User: The target is the putative pre-16S rRNA nuclease from Chloroflexota.
Target sequence: MRTLGLDVGNRRIGISISDGIGIIASPLGYITRTVQSEDVFAILREAAHHGVGHIIIGIPFLANGSIGEQARLVNKFRCELQAQTDLLISTWDERYSTIEAERLLREVGRKPSREKGKVDAAAAAVILQSYLDQQRS
Starting nanobody, numbered sequentially like the target: QVQLAETGGGLVQPGGARTLSCAASESNLDINAMGWYRQAPGKPRELVAEITGDGDILYGDSLKGRFTISRDNAANTVNLQMNNLAPEDTALYYCNALIRGGGLLNSYWGQGTQVTVSS

Predicted structure:
């Protein structure tokens, strides 16, 4: 079973996927948000298409560790996603992934702002990779 | 293994009230959030309410005002007070908890308790 990583934003949801053995996360793409119920179905369709058994959602805590409006919006999406599936849903603290995000973007030789969807997919890959790396340590 | 036990379901007349309760089977769990979902026959499952350990509450879009969620953190229990029940509230009600394990918050489900509002 593969693992899907999500970077849930206001306008887009970045998507990443693990390899079959749970070592490497890769950017998969993004969706442009519309209505939350349609966004949820789009994510579940991607999960089904790729044989996903586990979804990891990053939580964007503020720098001081508190929960802001963005984290509450992500939690609302998580709750609706949880309602529509029996897949395992877990959350991951994004504060521990910032250095890795910058490293991954430099490795692809591109500026982070060139195409916003690619940045979102890369951020989702950083979230998923941080989770996968924690499982190996 | 963590188990969530729902109680308080049953048959109720329209306009009636009912309180559902859910307790985690183990002590010393780091429970970040607890909540309730429901699934009516032939319908998708939907969020009823979720409450965090610090008291932040999210209600399902159409349920605000009739249902009240509360939590006892020391007892690892969550309660759902349902007032002015109507036939459309007939559903299987599931408890859910987010429990910290390592660097993750993982979702756990109860088996569900049936609430039936008969006209």
């Amino acid at each position: 079973m593969r693992t899907l990583g999500l970077d849930v934003g206001n306008r887009r949801i970045g998507i990443s996927i693990s390899d079959g053995i749970g070592i490497i996360a890769s950017p998969l793409g993004y969706i442009t948000r519309t209505v939350q119920s349609e966004d949820v179905f789009a994510i579940l369709r991607e999960a089904a298409h790729h044989g996903v058994g586990h979804i990891i959602i990053g939580i964007p805590f503020l720098a001081n560790g508190s929960i802001g409006e963005q984290a509450r919006l992500v939690n609302k999406f998580r709750c609706e996603l949880q309602a529509q599936t029996d897949l395992l849903i877990s959350t991951w603290d994004e504060r521990y992934s910032t250095i890795e995000a910058e490293r991954l973007l430099r490795e692809v030789g591109r500026k982070p702002s060139r195409e916003k969807g690619k940045v979102d997919a890369a951020a989702a890959a950083v979230i998923l990779q941080s989770y996968l790396d924690q499982q190996r340590s | 293994q963590v188990q969530l036990a729902e109680t308080g379901g049953g048959l109720v007349q329209p306009g009636g009230a009912r309180t559902l309760s859910c307790a985690a089977s183990e002590s010393n769990l780091d429970i970040n959030a607890m909540g309730w979902y429901r699934q009516a026959p032939g319908k998708p499952r939907e969020l009823v309410a979720e409450i965090t350990g610090d008291g932040d509450i999210l209600y399902g879009d159409s349920l605000k005002g009739r249902f009240t969620i509360s939590r006892d953190n020391a007892a690892n229990t969550v309660n759902l007070q349902m007032n002015n029940l109507a036939p459309e509230d007939t559903a299987l009600y599931y408890c859910n908890a987010l429990i910290r394990g390592g660097g993750l918050l993982n979702s756990y489900w109860g088996q569900g308790t049936q609430v039936t509002v008969s006209s």
Every structure and binding outcome discussed here comes from a prediction model, not from an experiment. In the first round, what consequence do p.Asn106Asp and p.Ser107Asn have for binding to the target?

Model: Binding becomes much weaker, according to the prediction. Both residues sit in CDR3. In the baseline, Asn106 hydrogen-bonds to the target's Ser90; Asp106 hardly reaches it. Asn107 does gain hydrogen bonds to target Gln82 and the backbone of Ile89, but binder Arg45 and Asn96 each lose one, to the Ala83 backbone and Gln82. The new bonds probably don't make up for those lost. The baseline stays as it is.

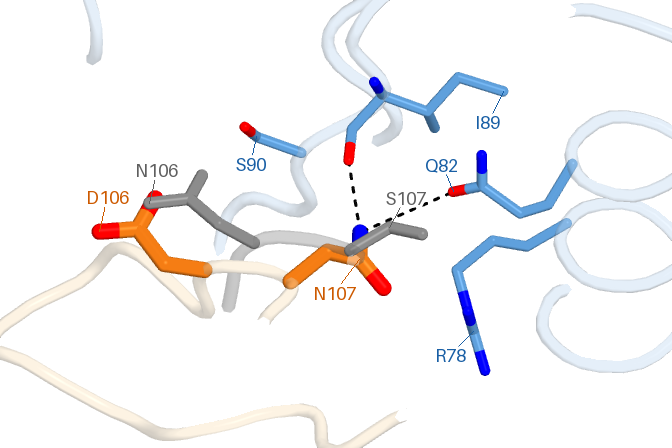
Close-up of p.Asn106Asp and p.Ser107Asn, with old side chains gray, new ones orange, and target residues Arg78, Gln82, Ile89 and Ser90 blue. Each close-up shows one of several predicted models, with close polar atoms joined by dashes; some don't hold up in repeat predictions, and the text doesn't count them.

User: Next come three CDR3 mutations together: p.Asn96Ser, p.Leu98Glu and p.Leu105His. Does this variant lose or gain affinity relative to the baseline?

Model: Neither, as far as the model can tell; predicted affinity is about the same. Ser96 loses Asn96's hydrogen bond to target Gln82, and so does binder Tyr37. In exchange, Glu98 still lies against target Arg78 and adds a salt bridge to it, plus a hydrogen bond to Thr91. His105 keeps the backbone pairing with Thr91 and touches Phe61. Gains and losses seem to cancel, so the baseline is unchanged.

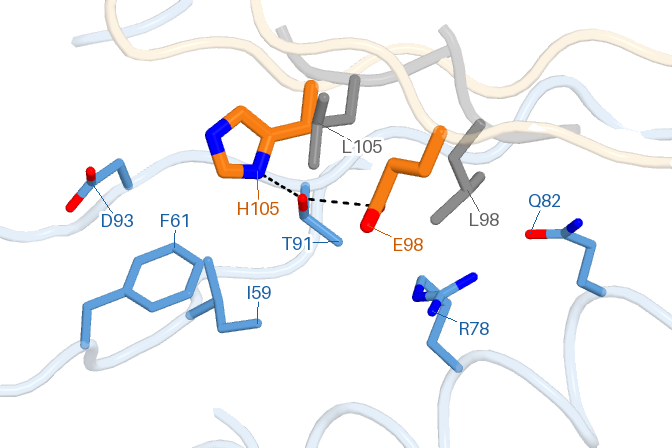
Close-up of p.Leu98Glu and p.Leu105His, with target residues Ile59, Phe61, Arg78, Gln82, Thr91 and Asp93.

User: How do you rate p.Glu50Arg in CDR2, combined with p.Leu98Val and p.Gly103Glu in CDR3?

Model: Harmful, most likely, and by a large predicted margin. The baseline's Glu50 forms a salt bridge with target Arg78 and rests on Cys79, Leu98 also covers Arg78, and Gly103 makes only slight contact with Thr91 and Trp92. For the variant, the model finds no binding arrangement it trusts, so its new contacts can't be read. One likely problem is Arg50, which puts a positive charge where a negative one met Arg78, but the three mutations aren't separated. The baseline stays.

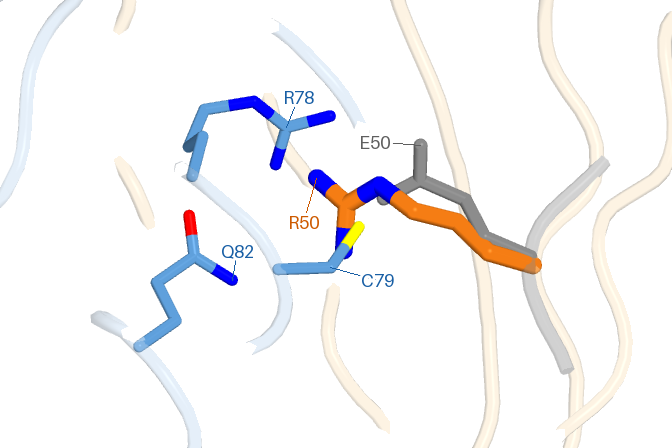
Close-up of p.Glu50Arg laid onto the earlier design's pose, with target residues Arg78, Cys79 and Gln82.

User: What does p.Asn106Gly, on its own, do to binding?

Model: It becomes weaker in the prediction. This single mutation isolates position 106: glycine has no side chain to hydrogen-bond with target Ser90, which likely accounts for much of the loss. The surroundings shift too. Glu50 gains a hydrogen bond to Asn75 and Ser107 one to the Ile89 backbone, while Tyr37 and Asn96 both let go of Gln82. The baseline keeps Asn106.

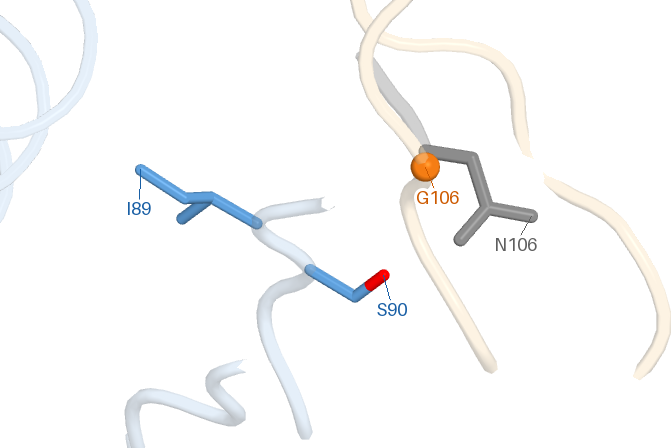
Close-up of p.Asn106Gly, with target residues Ile89 and Ser90.

User: Does the variant with p.Leu58Phe in CDR2 and p.Leu98Thr in CDR3 gain or lose affinity?

Model: It loses a great deal of predicted affinity. Leu58 sits on target Lys76 and Cys79; Phe58 moves onto Arg72, Asn75 and Lys76, giving up Cys79. Leu98 covers Arg78, whereas Thr98 makes only slight contact. Threonine is smaller and more polar, so it probably covers Arg78 less well, though the pair can't be untangled. The baseline remains.

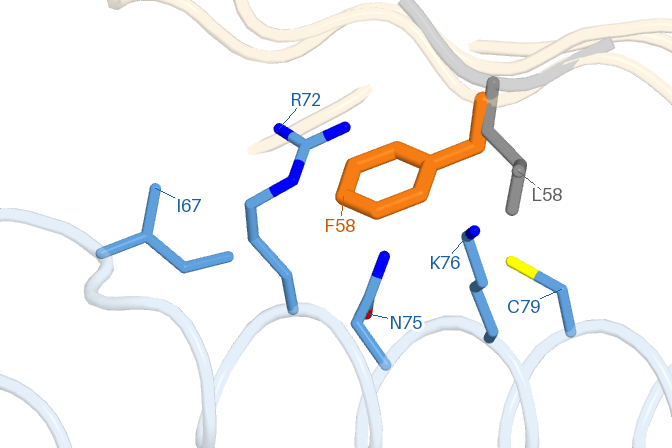
Close-up of p.Leu58Phe, with target residues Ile67, Arg72, Asn75, Lys76 and Cys79.

User: Rate p.Glu50Asp with p.Asp56Thr, both in CDR2.

Model: Harmful, most likely: binding is predicted to be weaker. Asp50 keeps the salt bridge with target Arg78 and the contact with Cys79, and even adds a hydrogen bond to Asn75. Thr56 is different: Asp56's salt bridge with Arg72 disappears, leaving little contact. Losing that negative charge is the likelier cause, but neither mutation is tested alone. The baseline is kept.

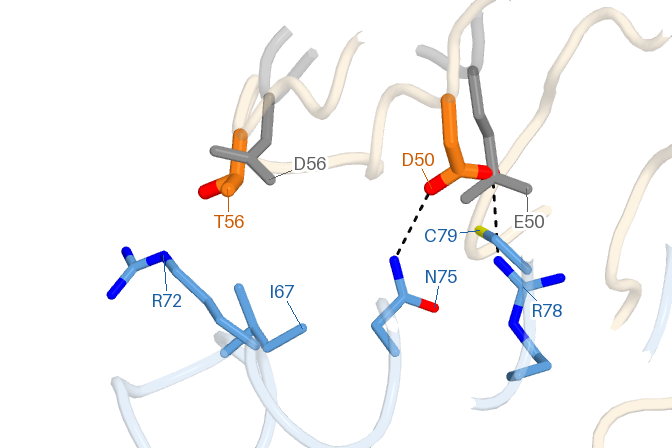
Close-up of p.Glu50Asp and p.Asp56Thr, with target residues Ile67, Arg72, Asn75, Arg78 and Cys79.

User: What consequence does p.Leu98Arg have as a single mutation?

Model: Binding becomes much weaker, the model predicts. Arg98 still lies against target Arg78 and gains a hydrogen bond to Thr91, yet it brings two positive charges together. That repulsion probably outweighs the extra bond; Glu98, with the opposite charge, came out about neutral in its combination. The baseline keeps Leu98.

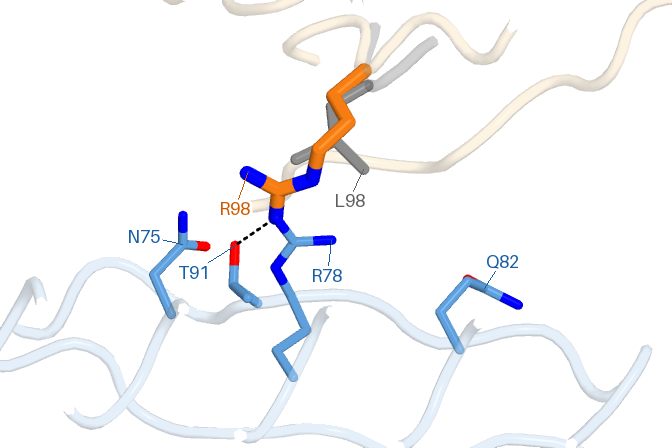
Close-up of p.Leu98Arg, with target residues Asn75, Arg78, Gln82 and Thr91.

User: Would p.Glu50Leu plus p.Asp56Gly gain or lose affinity?

Model: It would lose affinity, with a large predicted drop. Glu50 and Asp56 hold salt bridges with target Arg78 and Arg72, and this variant removes both negative charges at once, which is the probable reason. The model can't place the variant on the target with confidence, so its contacts say nothing more. The baseline stands.

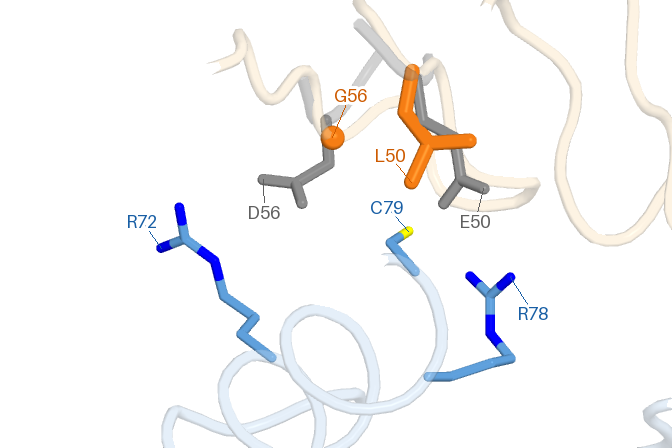
Close-up of p.Glu50Leu and p.Asp56Gly laid onto the earlier design's pose, with target residues Arg72, Arg78 and Cys79.

User: How does p.Leu104Phe in CDR3 rate?

Model: Beneficial, most likely: predicted binding improves, and this variant becomes the new baseline. Leu104 touches target Ser90, Trp92 and Tyr131. Phe104 reaches Ile56, Thr91, Trp92, Ser130, Tyr131 and Gln134, presumably because its larger aromatic ring covers more of this surface. The gain comes even though Tyr37 and Asn96 lose their hydrogen bonds to Gln82.

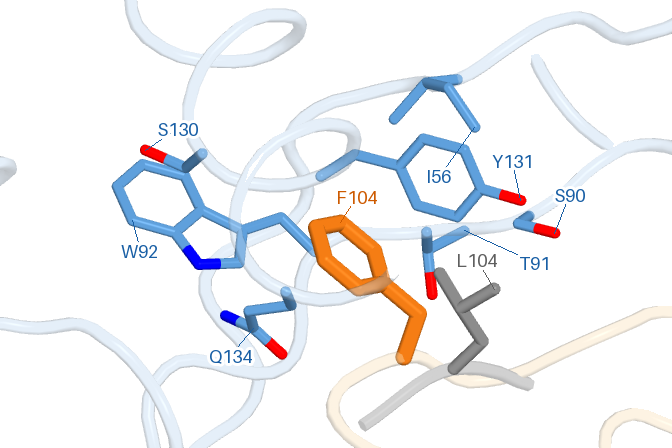
Close-up of p.Leu104Phe, with target residues Ile56, Ser90, Thr91, Trp92, Ser130, Tyr131 and Gln134.

User: On that baseline, what do p.Leu58Trp, p.Asn96Glu and p.Gly103Asn do to binding?

Model: They weaken it greatly in the prediction. Before the change, Leu58 sits on target Lys76 and Cys79, Asn96 lies against Gln82, and Gly103 is close to Asp93, Tyr96 and Gln134. Afterwards no reliable pose emerges. Tryptophan may simply be too bulky at 58, but the contacts can't show which mutation does the damage. The baseline keeps Phe104 and none of these three.

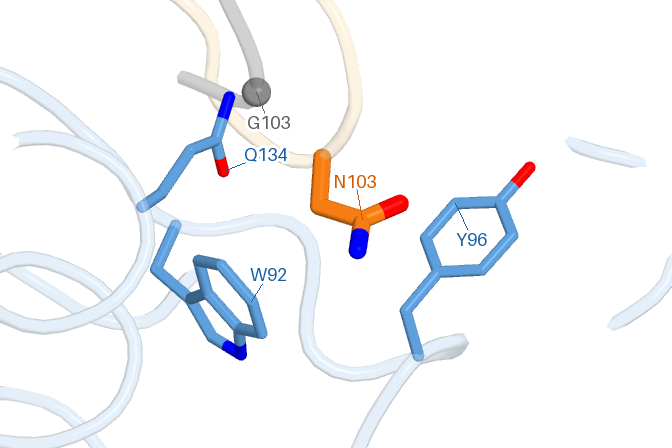
Close-up of p.Gly103Asn, with target residues Trp92, Tyr96 and Gln134.

User: Does p.Asn32Phe in CDR1, together with p.Gly103Arg in CDR3, gain or lose affinity?

Model: It loses affinity, by prediction, despite new contacts. Asn32 hardly meets target Phe61, while Phe32 lies on Phe61 and Ile67. Arg103 settles on Trp92, Tyr96 and Gln134 and hydrogen-bonds to the Tyr96 backbone. But Phe104 gives up Ile56, Thr91 and Ser130, so the new side chains may gain their contacts at its expense. The baseline doesn't change.

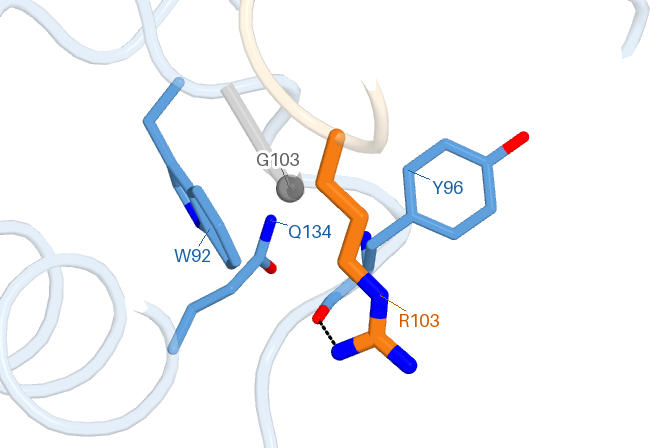
Close-up of p.Gly103Arg, with target residues Trp92, Tyr96 and Gln134.

User: Rate the trio p.Asn32Glu, p.Asp56Ser and p.Arg100Ile, in CDR1, CDR2 and CDR3.

Model: Harmful, most likely, with a large predicted loss. Ser56 drops Asp56's salt bridge with target Arg72 and its contact with Ile67, the clearest loss here and a probable contributor. Glu32 finds no steady partner. Ile100 removes a positive charge sitting near target Arg95 but makes no lasting contact of its own. The baseline stays.

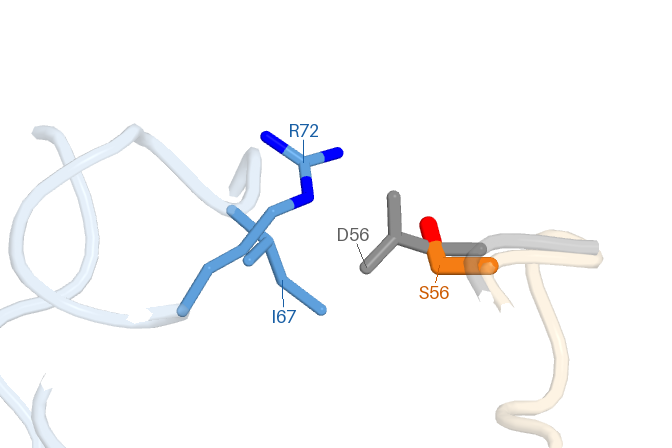
Close-up of p.Asp56Ser, with target residues Ile67 and Arg72.

User: What consequence do p.Thr52Phe and p.Leu58Ile in CDR2, with p.Leu105Phe in CDR3, have?

Model: Binding becomes stronger in the prediction, and all three mutations enter the baseline. Thr52 has no steady contact; Phe52 lies on target Ile67 and Asn75. Ile58 touches Asn75 and Lys76 instead of Lys76 and Cys79. Phe105 loses contact with Phe61 but keeps the backbone pairing with Thr91. Tyr37 and Asn96 regain hydrogen bonds to Gln82. Phe52's added surface plausibly helps, though no mutation is isolated.

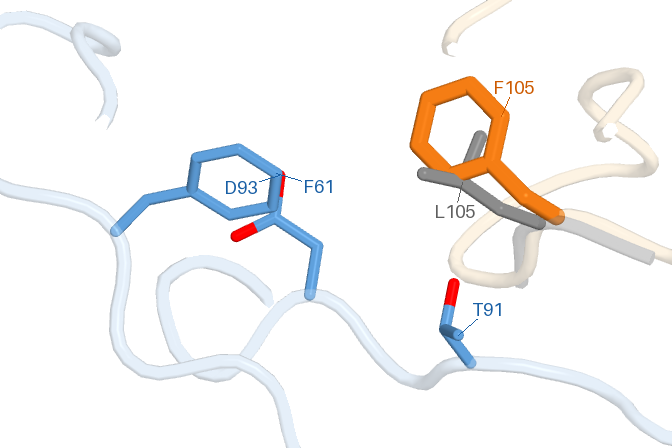
Close-up of p.Leu105Phe, with target residues Phe61, Thr91 and Asp93.

User: Now p.Gly103Arg returns, this time with p.Phe104Ala. Gain or loss?

Model: A gain in predicted affinity, and the pair joins the baseline. Gly103 gives up backbone hydrogen bonds to target Asp93 and Gln134, but Arg103 lies across Trp92, Tyr96 and Gln134. Ala104 still touches Trp92 and Tyr131, losing only Phe104's contact with Gln134. Arg103's long side chain may take over surface the phenylalanine covered. The two are tested only as a pair here.

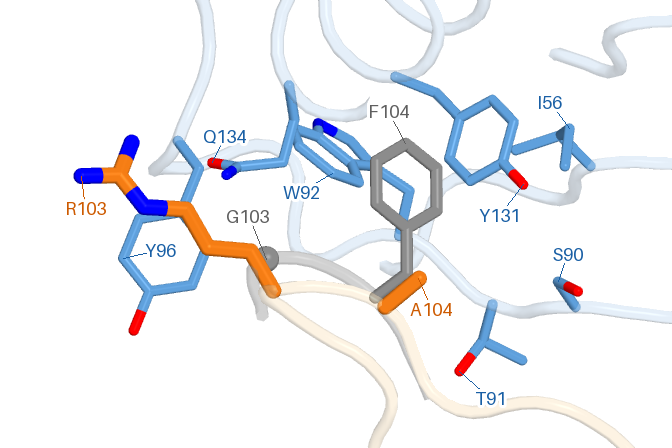
Close-up of p.Gly103Arg and p.Phe104Ala, with target residues Ile56, Ser90, Thr91, Trp92, Tyr96, Tyr131 and Gln134.

User: How do p.Phe52Thr, p.Ile58Leu and p.Ala104Leu rate together?

Model: Harmful, most likely; predicted binding is weaker. Thr52 touches target Ile67 instead of Asn75, Leu58 trades Asn75 for Cys79, and Leu104 adds Ser90 to Trp92 and Tyr131. Elsewhere, Arg103 loses Gln134 and Tyr59 its backbone hydrogen bond to Lys76, while Arg100 gains a salt bridge with Asp93. These mixed changes don't clearly explain the result. The baseline holds.

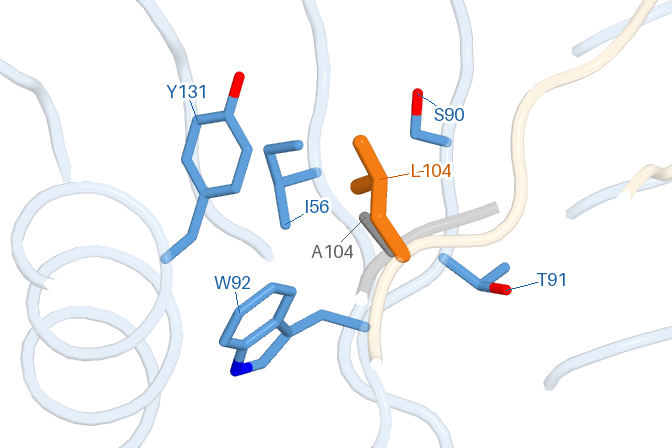
Close-up of p.Ala104Leu, with target residues Ile56, Ser90, Thr91, Trp92 and Tyr131.

User: Which design ends up best?

Model: The baseline carrying Phe52, Ile58, Arg103, Ala104 and Phe105. Its binding is predicted to be far stronger than the starting nanobody's.
Best design: QVQLAETGGGLVQPGGARTLSCAASESNLDINAMGWYRQAPGKPRELVAEIFGDGDIIYGDSLKGRFTISRDNAANTVNLQMNNLAPEDTALYYCNALIRGGRAFNSYWGQGTQVTVSS

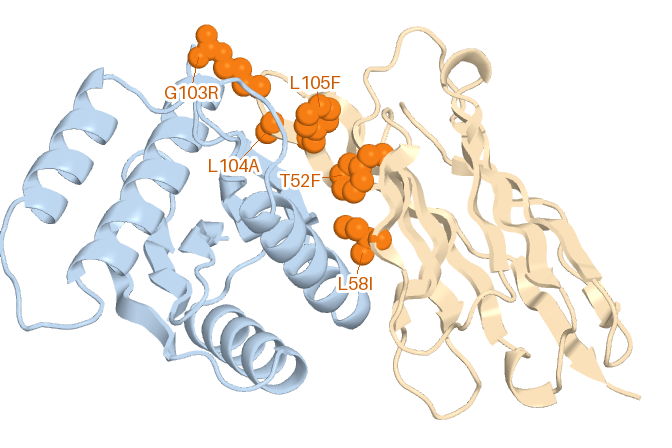
The whole final complex, with the target pale blue, the binder pale orange, and side chains that differ from the start as orange spheres.

User: So what does this target want from a binder?

Model: The predictions favor negative charge in CDR2 facing the target's arginines: Glu50 toward Arg78 and Asp56 toward Arg72. Every variant that removes either charge fares worse, always in combination. Asp50 preserves its contacts, but its own effect is unknown.

At 98, leucine suits the surface of Arg78. Arginine there is clearly unfavorable on its own; valine and threonine appear only in losing combinations, and glutamate in a neutral one. Asn106 should stay, since its side chain bonds to Ser90 and both replacements lose.

Positions 103 and 104 are best chosen together. Near Trp92 and Tyr131, Phe104 beats Leu104 beside Gly103, while Ala104 works with Arg103. At 58, isoleucine or leucine looks safer than phenylalanine or tryptophan, and Phe52 is favored, though these rest on combined mutations. Position 105 pairs with Thr91 through its backbone, so it seems to tolerate different side chains.

Avoid positive charge next to Arg78, and don't count new contacts alone: several variants gain them and are still predicted to bind less well.